Design review: an antibody Fv against a carrier domain-containing protein

Target, from unclassified Candidatus Omnitrophota: MDKRERILKVIYEGIDDYNLDLPETEHIHKALDTVLFDTIDGILDSVGFLTLSTAIEKRIAAEFCQAFALFTPDIFSREDKPLRTVGSLVGYLEGKL

Starting Fv: VH: EVQLVESGGGLVQPGGSLRLSCAASGLSFLGTRLRWVRQAPGKGLEWVSLIESSGVAYYADSVKGRFIISRHNSKNILYLQMNSLRAEDTAVYFCARRPPSTQNAVWGQGTAVTVSA VL: DIQLTQSPSFLSASVGDRVTITCRASQGIDDYLAWYQQKPGRAPKLLIYAASNLASGVPSRFSGSGSGTVFTLTISSLQPEDFATYYCQQSESLPITFGQGTKLEIK

The predicted pose of the binder on its target:
């Protein structure tokens, strides 16, 4: 399994953790084009993203055997907008892990 | 079933006040943005206000200083306090939210506000 | 404020036709554009988000394209239930703004 596939697996496992105990209408859809966060009209605000990022961080630690902080002060202001979609998040983590 | 239901609309004189409510069932407001959008009779859609789960709020210039959006996360209720109402505020007011699972928006049925002498 | 201008304002077409509605932004908005359908007396329904992504439960005959300042909504084979008014909406910056609408009438 290549690095990109391992990262996508981690993100989807984090999404599954986030979705646990939620009705299906509240489940984050697992697809590369799923919009997660933007400043105005994303499906999550910063509080919602904190919850998701915590789940993903746990899965990163398990899969890559290293701690990684996804929820950081500068993540929301980055020009490359790594949090906007699942796909952009994959690309961001690929560069960091 | 996910539903948003607006209430509190009615007839009011210019300069009056109304408080709109939007109650949710089948969903949680936590972690999501909520918004009010209005539509004057025979006209298009106009964004009115947006509120984050933290309580940070944003307003269209046409209502800034007169309208106050607020939310009660544990009760799943969104509010719009409308003060100093004008004839141009006459519209159907919709509350809306974008659920994570569908990339869709959930809108209420709307509540009508008429501002007339 | 970002102005969105739709063309045409009115469109009449027959069942089975391919129709295209254009939305032009007064400044670049990347792909931060959504398309809504609204039937009389009803709340708007999201069709397309992020310029080109089909919302869940929306028929595949709907598609969106474009980026920057010019965007299109296409219905590949018009159905009777597609009679509605269509709006584009930008979310690149506040205030959130909508186009003036395109009323689609079925012959």
């Amino acid at each position: 399994m290549d690095k990109r596939e391992r990262i996508l697996k981690v993100i989807y496992e984090g999404i599954d953790d986030y979705n646990l105990d939620l009705p299906e209408t509240e489940h984050i859809h697992k697809a590369l084009d799923t919009v997660l966060f933007d400043t105005i009209d994303g499906i999550l605000d910063s509080v919602g993203f904190l919850t998701l990022s915590t789940a993903i961080e746990k899965r990163i630690a398990a899969e890559f055997c290293q701690a990684f902080a996804l929820f950081t002060p500068d993540i929301f202001s980055r020009e490359d907008k790594p949090l906007r979609t699942v796909g952009s998040l994959v690309g961001y983590l690929e560069g960091k892990l | 079933e996910v539903q948003l239901v607006e209430s509190g609309g009615g007839l009011v004189q210019p300069g009056g006040s109304l408080r709109l409510s939007c109650a949710a069932s089948g969903l949680s407001f936590l972690g999501t943005r909520l918004r009010w959008v209005r539509q004057a009779p025979g006209k298009g859609l106009e964004w009115v206000s947006l509120i984050e789960s933290s309580g940070v709020a944003y307003y269209a210039d046409s209502v800034k200083g007169r309208f106050i959006i607020s939310r009660h996360n544990s009760k799943n209720i969104l509010y719009l306090q409308m003060n100093s109402l004008r004839a141009e505020d006459t519209a159907v007011y919709f509350c809306a939210r974008r659920p994570p699972s569908t990339q869709n928006a959930v809108w209420g049925q709307g509540t009508a506000v008429t501002v007339s002498a | 404020d970002i102005q969105l201008t739709q063309s045409p304002s009115f469109l009449s077409a027959s069942v089975g036709d391919r129709v295209t509605i254009t939305c032009r932004a007064s400044q670049g908005i990347d792909d931060y554009l959504a398309w809504y359908q609204q039937k009389p007396g009803r709340a708007p329904k999201l069709l397309i988000y992020a310029a080109s992504n089909l919302a869940s439960g929306v028929p595949s005959r709907f598609s969106g394209s474009g980026s920057g300042t010019v965007f299109t909504l296409t219905i590949s084979s018009l159905q009777p239930e597609d009679f509605a008014t269509y709006y584009c909406q930008q979310s690149e910056s506040l205030p959130i703004t909508f186009g003036q609408g395109t009323k689609l009438e079925i012959k």

The site is an acidic surface of loops and helices, mainly between target Y18 and T51, with the basic K81 and R84 also taking part. In the starting design, VH R35 and VH R98 form salt bridges with target D41, VH R97 pairs with target E26, and VH S53 hydrogen bonds to target D45. VH P100 rests against target E26, I28 and I43, while CDR-L3 gathers around target I40.

Binder residues carry a VH or VL label throughout, and all others belong to the target. Numbering is sequential along each chain and follows no antibody scheme. Every structure and binding outcome here is computed, and nothing is measured. Each variant is built on and compared with the reference, the best design up to that point.

1. This variant makes two substitutions, G to F at VH position 31 and N to I at VL position 53. The prediction lists their effect on binding as favorable. The glycine in CDR-H1 offers only a backbone hydrogen bond to D45. Phenylalanine keeps it and lays its ring against Y18, V47 and G48, a largely nonpolar patch. VL position 53, in CDR-L2, touches D33 before and after, and VH R98 loses its salt bridge to D41. The ring packing is a plausible source of the gain, although the pair cannot be separated here. Both substitutions enter the reference.

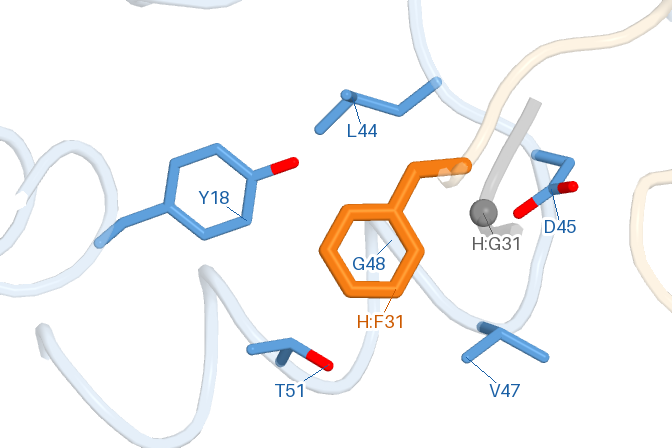
G to F at VH position 31, with the old side chain in gray, the new one in orange, and target residues including Y18, D45, V47 and G48 in blue. Only one of the repeated predictions is pictured each time, with dashes for its possible hydrogen bonds; the discussion ignores those that don't recur across predictions.

2. R to P at VH position 98, with S to R at VL position 93, is expected to weaken the complex. In CDR-H3, the arginine hydrogen bonds to the D41 backbone and lies against I43, whereas proline has no donor and only grazes D41 and G42. VL position 93 hardly reaches I40 with either side chain, so the VH change is the likelier cause. The reference stands.

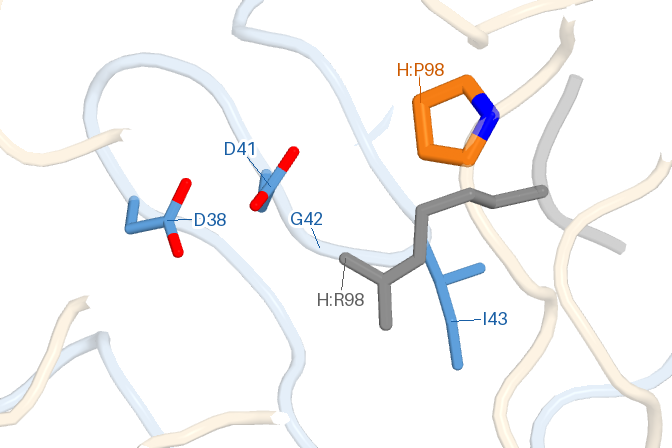
R to P at VH position 98, near target D41, G42 and I43.

3. With P to A at VH position 99, the binder's modelled hold on the target is stronger. Direct contacts explain little, since proline only brushes T25 and I43, and alanine only I43. Next door, however, VH R98 regains its salt bridge to D41 and settles against G42, while VH F31 reaches L22. Removing the proline ring may let CDR-H3 seat its arginine better. VH A99 is carried forward.

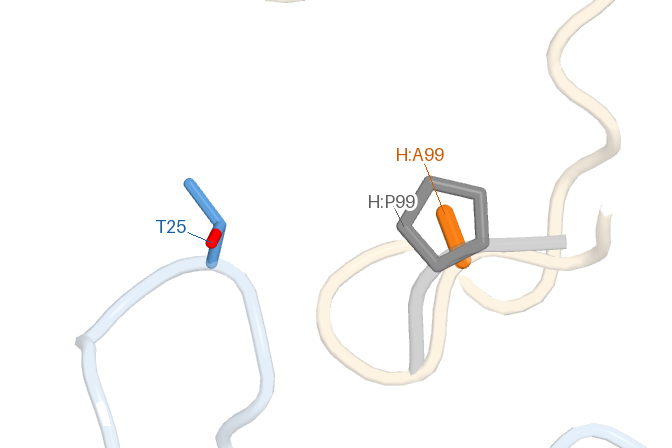
P to A at VH position 99, with target T25.

4. Given R to K at VH position 35 and P to L at VH position 100, predicted binding drops sharply. Lysine preserves the salt bridge from CDR-H1 to D41. Leucine keeps proline's contacts with E26 and I43 but trades I28 for L44, and VH R98 moves its salt bridge from D41 to D38. Either a reshaped CDR-H3 or altered geometry around D41 could be responsible. Neither substitution is kept.

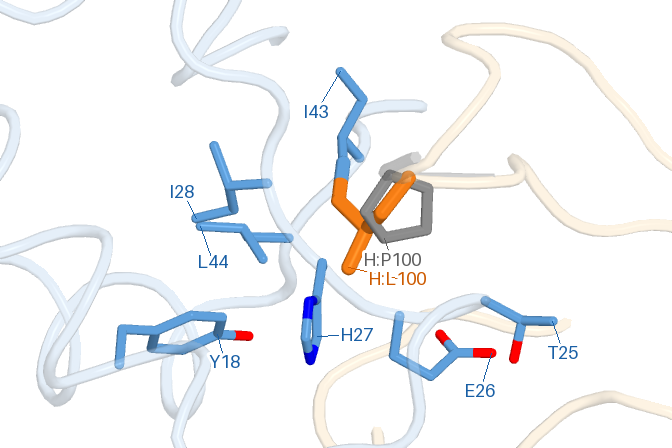
P to L at VH position 100, among target E26, I28, I43 and L44.

5. E to N at VH position 52 is predicted to give a much poorer binder than the reference. This CDR-H2 glutamate sits close to the like charge of D45, but it also hydrogen bonds to the backbone and side chain of S46. Asparagine stays against D45 and loses the bonds to S46, which appear to be worth more than any relief from repulsion. The glutamate stays.

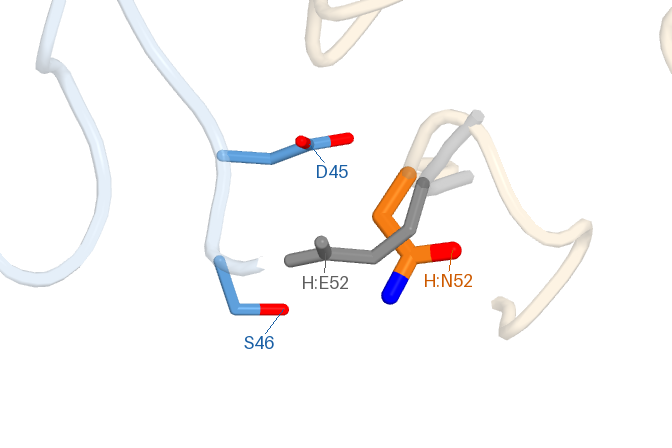
E to N at VH position 52, beside target D45 and S46.

6. For G to S at VH position 26 with S to T at VL position 91, the computed result is parity with the reference. VH position 26 remains at the fringe, near T25. In CDR-L3, threonine retains serine's backbone hydrogen bond to T39 and its contact with D41, though not that with I40. A small hydroxyl side chain of either kind seems adequate. The reference is unchanged.

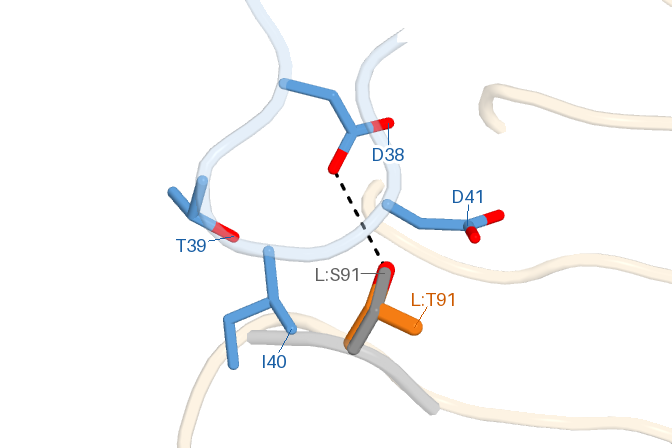
S to T at VL position 91, beside target T39, I40 and D41.

7. For F to Y at VH position 31, the predicted effect on binding is about null. Tyrosine covers the same Y18, L22, V47 and G48 and keeps the backbone bond to D45. The ring appears to do the work, with no new hydrogen bond from the hydroxyl. Phenylalanine is retained.

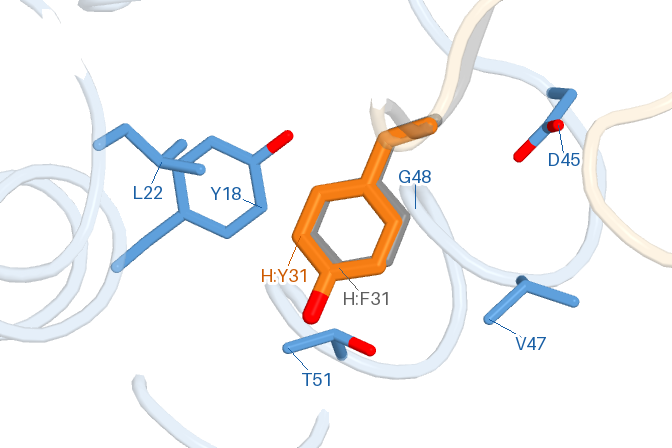
F to Y at VH position 31, with target Y18, L22, V47 and G48.

8. R to I at VH position 98, together with A to I at VH position 99, is expected to weaken the complex. VH I98 cannot replace arginine's salt bridge and hydrogen bond to D41, and it scarcely meets I43. VH I99 gains contact with T25, but VH P100 leaves I28. The added packing apparently fails to offset these losses, and both substitutions are dropped.

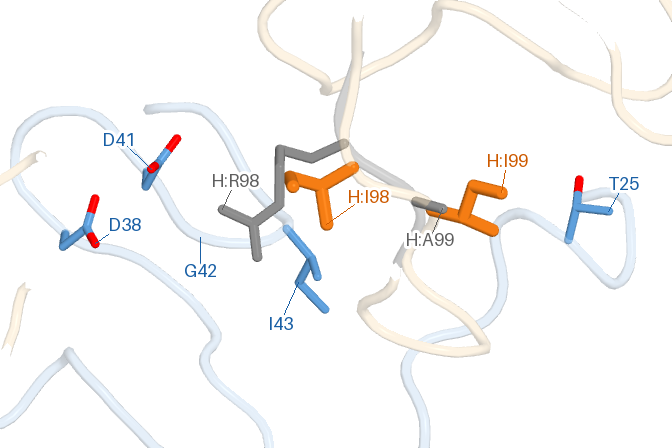
R to I at VH position 98 and A to I at VH position 99, with target T25, D41 and I43.

9. With P to Y at VH position 100 and L to M at VL position 94, the modelled hold on the target is far weaker. Tyrosine keeps I28 and I43 and adds a hydrogen bond to the V35 backbone, but gives up E26. The adjacent VH S101 also loses its backbone pairing with H27. Methionine touches I40 as leucine does, so suspicion falls on a bulky ring disturbing CDR-H3. The reference stands.

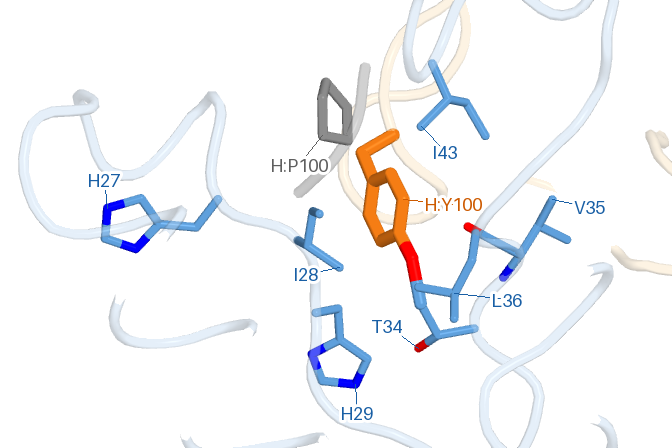
P to Y at VH position 100, among target H27, I28, V35 and I43.

10. Given E to D at VL position 92 and S to E at VL position 93, predicted binding stays level. These CDR-L3 positions only skim T39 and I40 before and after, so the shorter acid and the extra negative charge probably have little to act on. Neither is adopted.

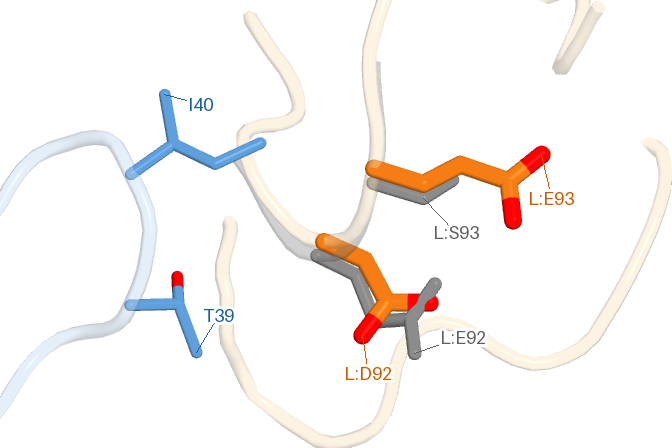
E to D at VL position 92 and S to E at VL position 93, near target T39 and I40.

11. R to W at VH position 98 is predicted to make a much poorer binder than the reference. Tryptophan still leans on I43, but the salt bridge and hydrogen bond to D41 disappear, as does the contact with G42. VH P100 also loses I28. Aromatic bulk seems a poor replacement for a flexible cation facing an acidic loop, and the arginine stays.

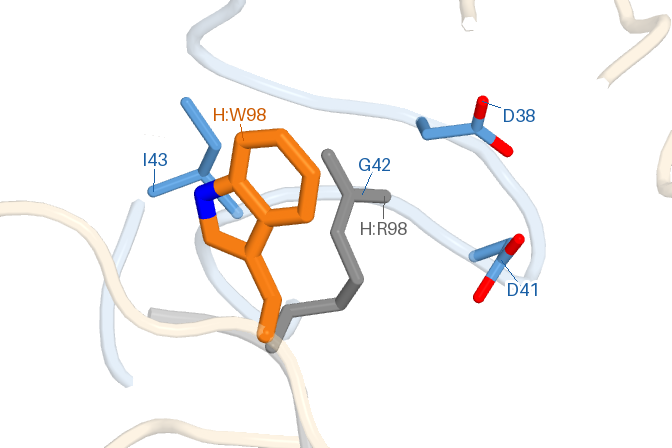
R to W at VH position 98, near target D38, D41, G42 and I43.

12. For T to H at VH position 32, the computed result is a loss relative to the reference. Histidine keeps threonine's backbone hydrogen bond to D45, adds bonds to E26 and the I43 backbone, and presses against I43. Elsewhere, VH F31 loses L22, VH R98 loses G42 and VH Q103 loses V35. The larger side chain may win its contacts at the expense of the surrounding fit. It is not kept.

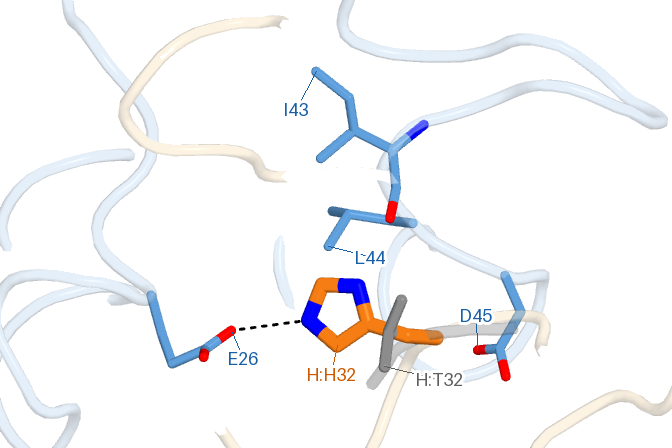
T to H at VH position 32, with target E26, I43 and D45.

13. For S to P at VH position 53, the predicted effect on binding is strongly unfavorable. This CDR-H2 serine holds D45 through both its backbone and its hydroxyl. Proline has neither an amide hydrogen nor a hydroxyl and merely touches the aspartate. The disruption seems to spread to VH F31, which loses Y18 and its own backbone bond to D45. Serine remains.

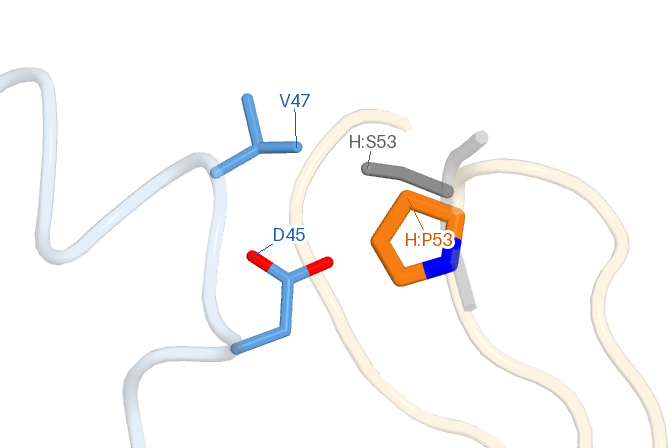
S to P at VH position 53, beside target D45 and V47.

14. T to R at VH position 32 is expected to weaken the complex greatly. Arginine forms a salt bridge with E26 and hydrogen bonds to the backbone of E26 and I43, but threonine's backbone bond to D45 is gone. The same contacts with L22, G42 and V35 vanish as with histidine. This suggests crowding that even a complementary charge cannot repay. Threonine remains.

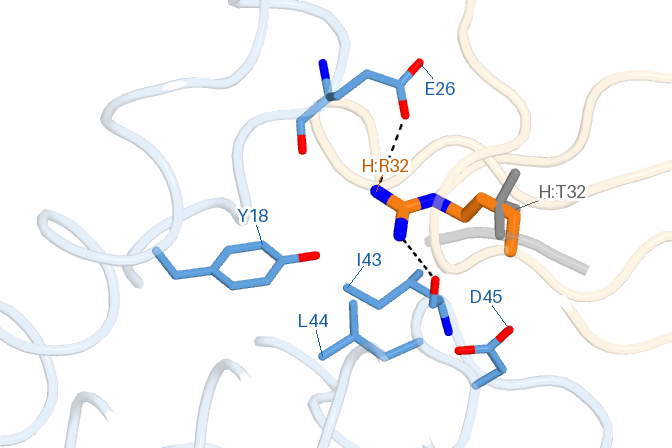
T to R at VH position 32, with target Y18, E26, I43 and D45.

15. With P to M at VH position 100, the modelled hold on the target is far weaker. Like leucine, methionine keeps E26 and I43 and exchanges I28 for L44. VH F31 and VH R98 also lose packing. No second substitution shares the blame here, and the results with leucine, tyrosine and methionine all fit a need for proline's compact, rigid shape. The reference stands.

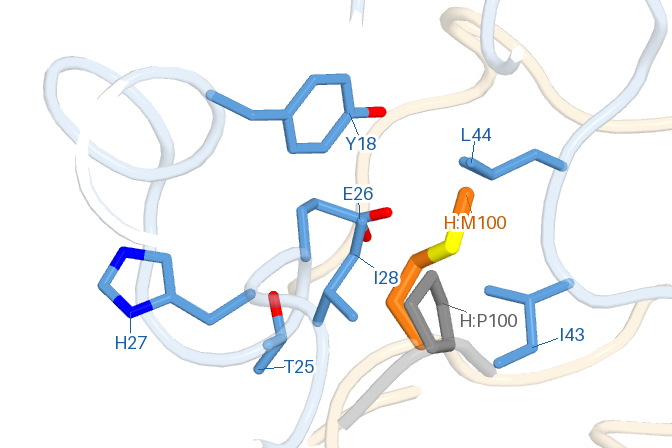
P to M at VH position 100, among target E26, I28, I43 and L44.

16. Given G to R at VH position 26 and S to K at VL position 91, predicted binding drops. VH position 26 still hardly meets T25. Lysine stays against I40 and D41 and adds a salt bridge to the latter, but forfeits serine's backbone bond to T39. D41 already pairs with VH R35 and VH R98, so another long cation may crowd it, although this variant does not isolate the lysine. Neither substitution is kept.

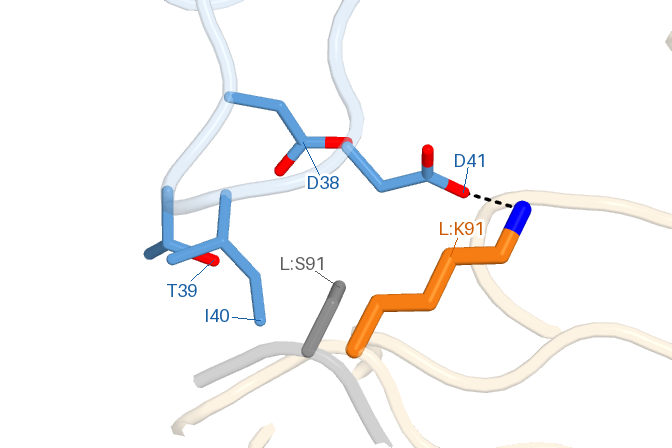
S to K at VL position 91, beside target T39, I40 and D41.

17. R to I at VH position 98, on its own, is predicted to give a poorer binder than the reference. Isoleucine makes only glancing contact with D41 and I43, losing arginine's polar bonds and its packing. This substitution is therefore enough to produce a loss like that of variant 8. The arginine is retained.

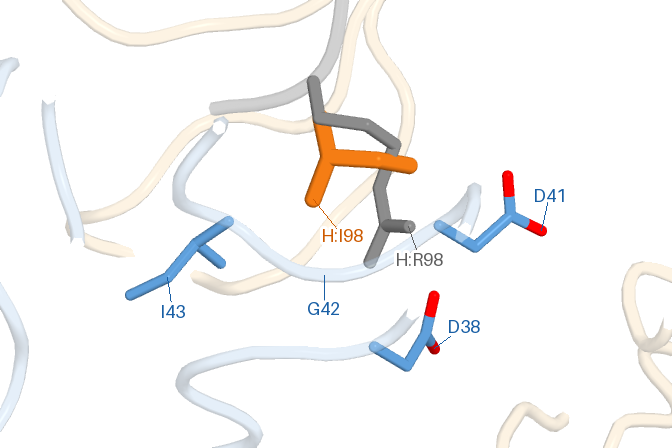
R to I at VH position 98, near target D41, G42 and I43.

18. For F to G at VH position 31 with E to D at VL position 92, the computed result is a large loss relative to the reference. Glycine preserves the backbone bond to D45 but gives up the ring's contacts with Y18, L22, V47 and G48. VL D92 gains a backbone bond to T39 and is tolerated in variant 10, so the missing ring is the probable cause. Both substitutions are discarded.

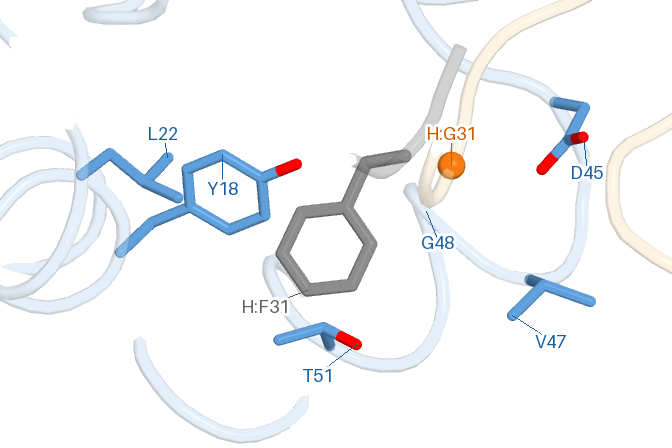
F to G at VH position 31, with target Y18, L22, V47 and G48.

The best design overall is variant 3, which carries VH F31, VH A99 and VL I53. It is predicted to bind far better than the starting Fv, with moderate confidence in the modelled interface.

Final Fv: VH: EVQLVESGGGLVQPGGSLRLSCAASGLSFLFTRLRWVRQAPGKGLEWVSLIESSGVAYYADSVKGRFIISRHNSKNILYLQMNSLRAEDTAVYFCARRAPSTQNAVWGQGTAVTVSA VL: DIQLTQSPSFLSASVGDRVTITCRASQGIDDYLAWYQQKPGRAPKLLIYAASILASGVPSRFSGSGSGTVFTLTISSLQPEDFATYYCQQSESLPITFGQGTKLEIK

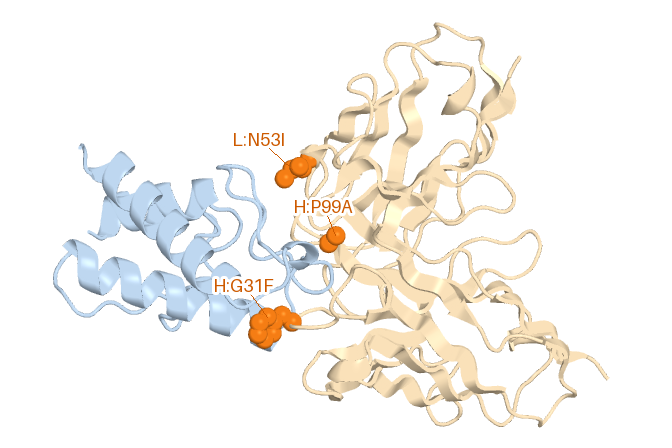
The whole final complex, with the target in pale blue, the binder in pale orange and the side chains that differ from the start as orange spheres.

The predictions favor a binder that meets the target's acidic loop with well-placed polar groups and covers the nonpolar patch beside it. D41 is best served by arginine at VH position 98, where every variant with proline, isoleucine or tryptophan loses ground, supported by VH R35. D45 and S46 favor the hydrogen bonds of VH S53 and VH E52, despite the glutamate's charge. The patch of Y18, L22, V47 and G48 favors an aromatic ring at VH position 31, either phenylalanine or tyrosine. CDR-H3 does best with alanine at VH position 99 and proline at VH position 100, the latter against E26, I28 and I43. The salt bridges from VH R97 to E26 and from VL D30 and VL D31 to the K81 and R84 region are part of the modelled interface, but no variant tests them.

The predictions argue against larger side chains at VH positions 32 and 100, proline at VH position 53 and, less certainly, lysine in place of a small hydroxyl residue at VL position 91. On this surface, a new hydrogen bond or salt bridge is not expected to help if it displaces the packing already in place.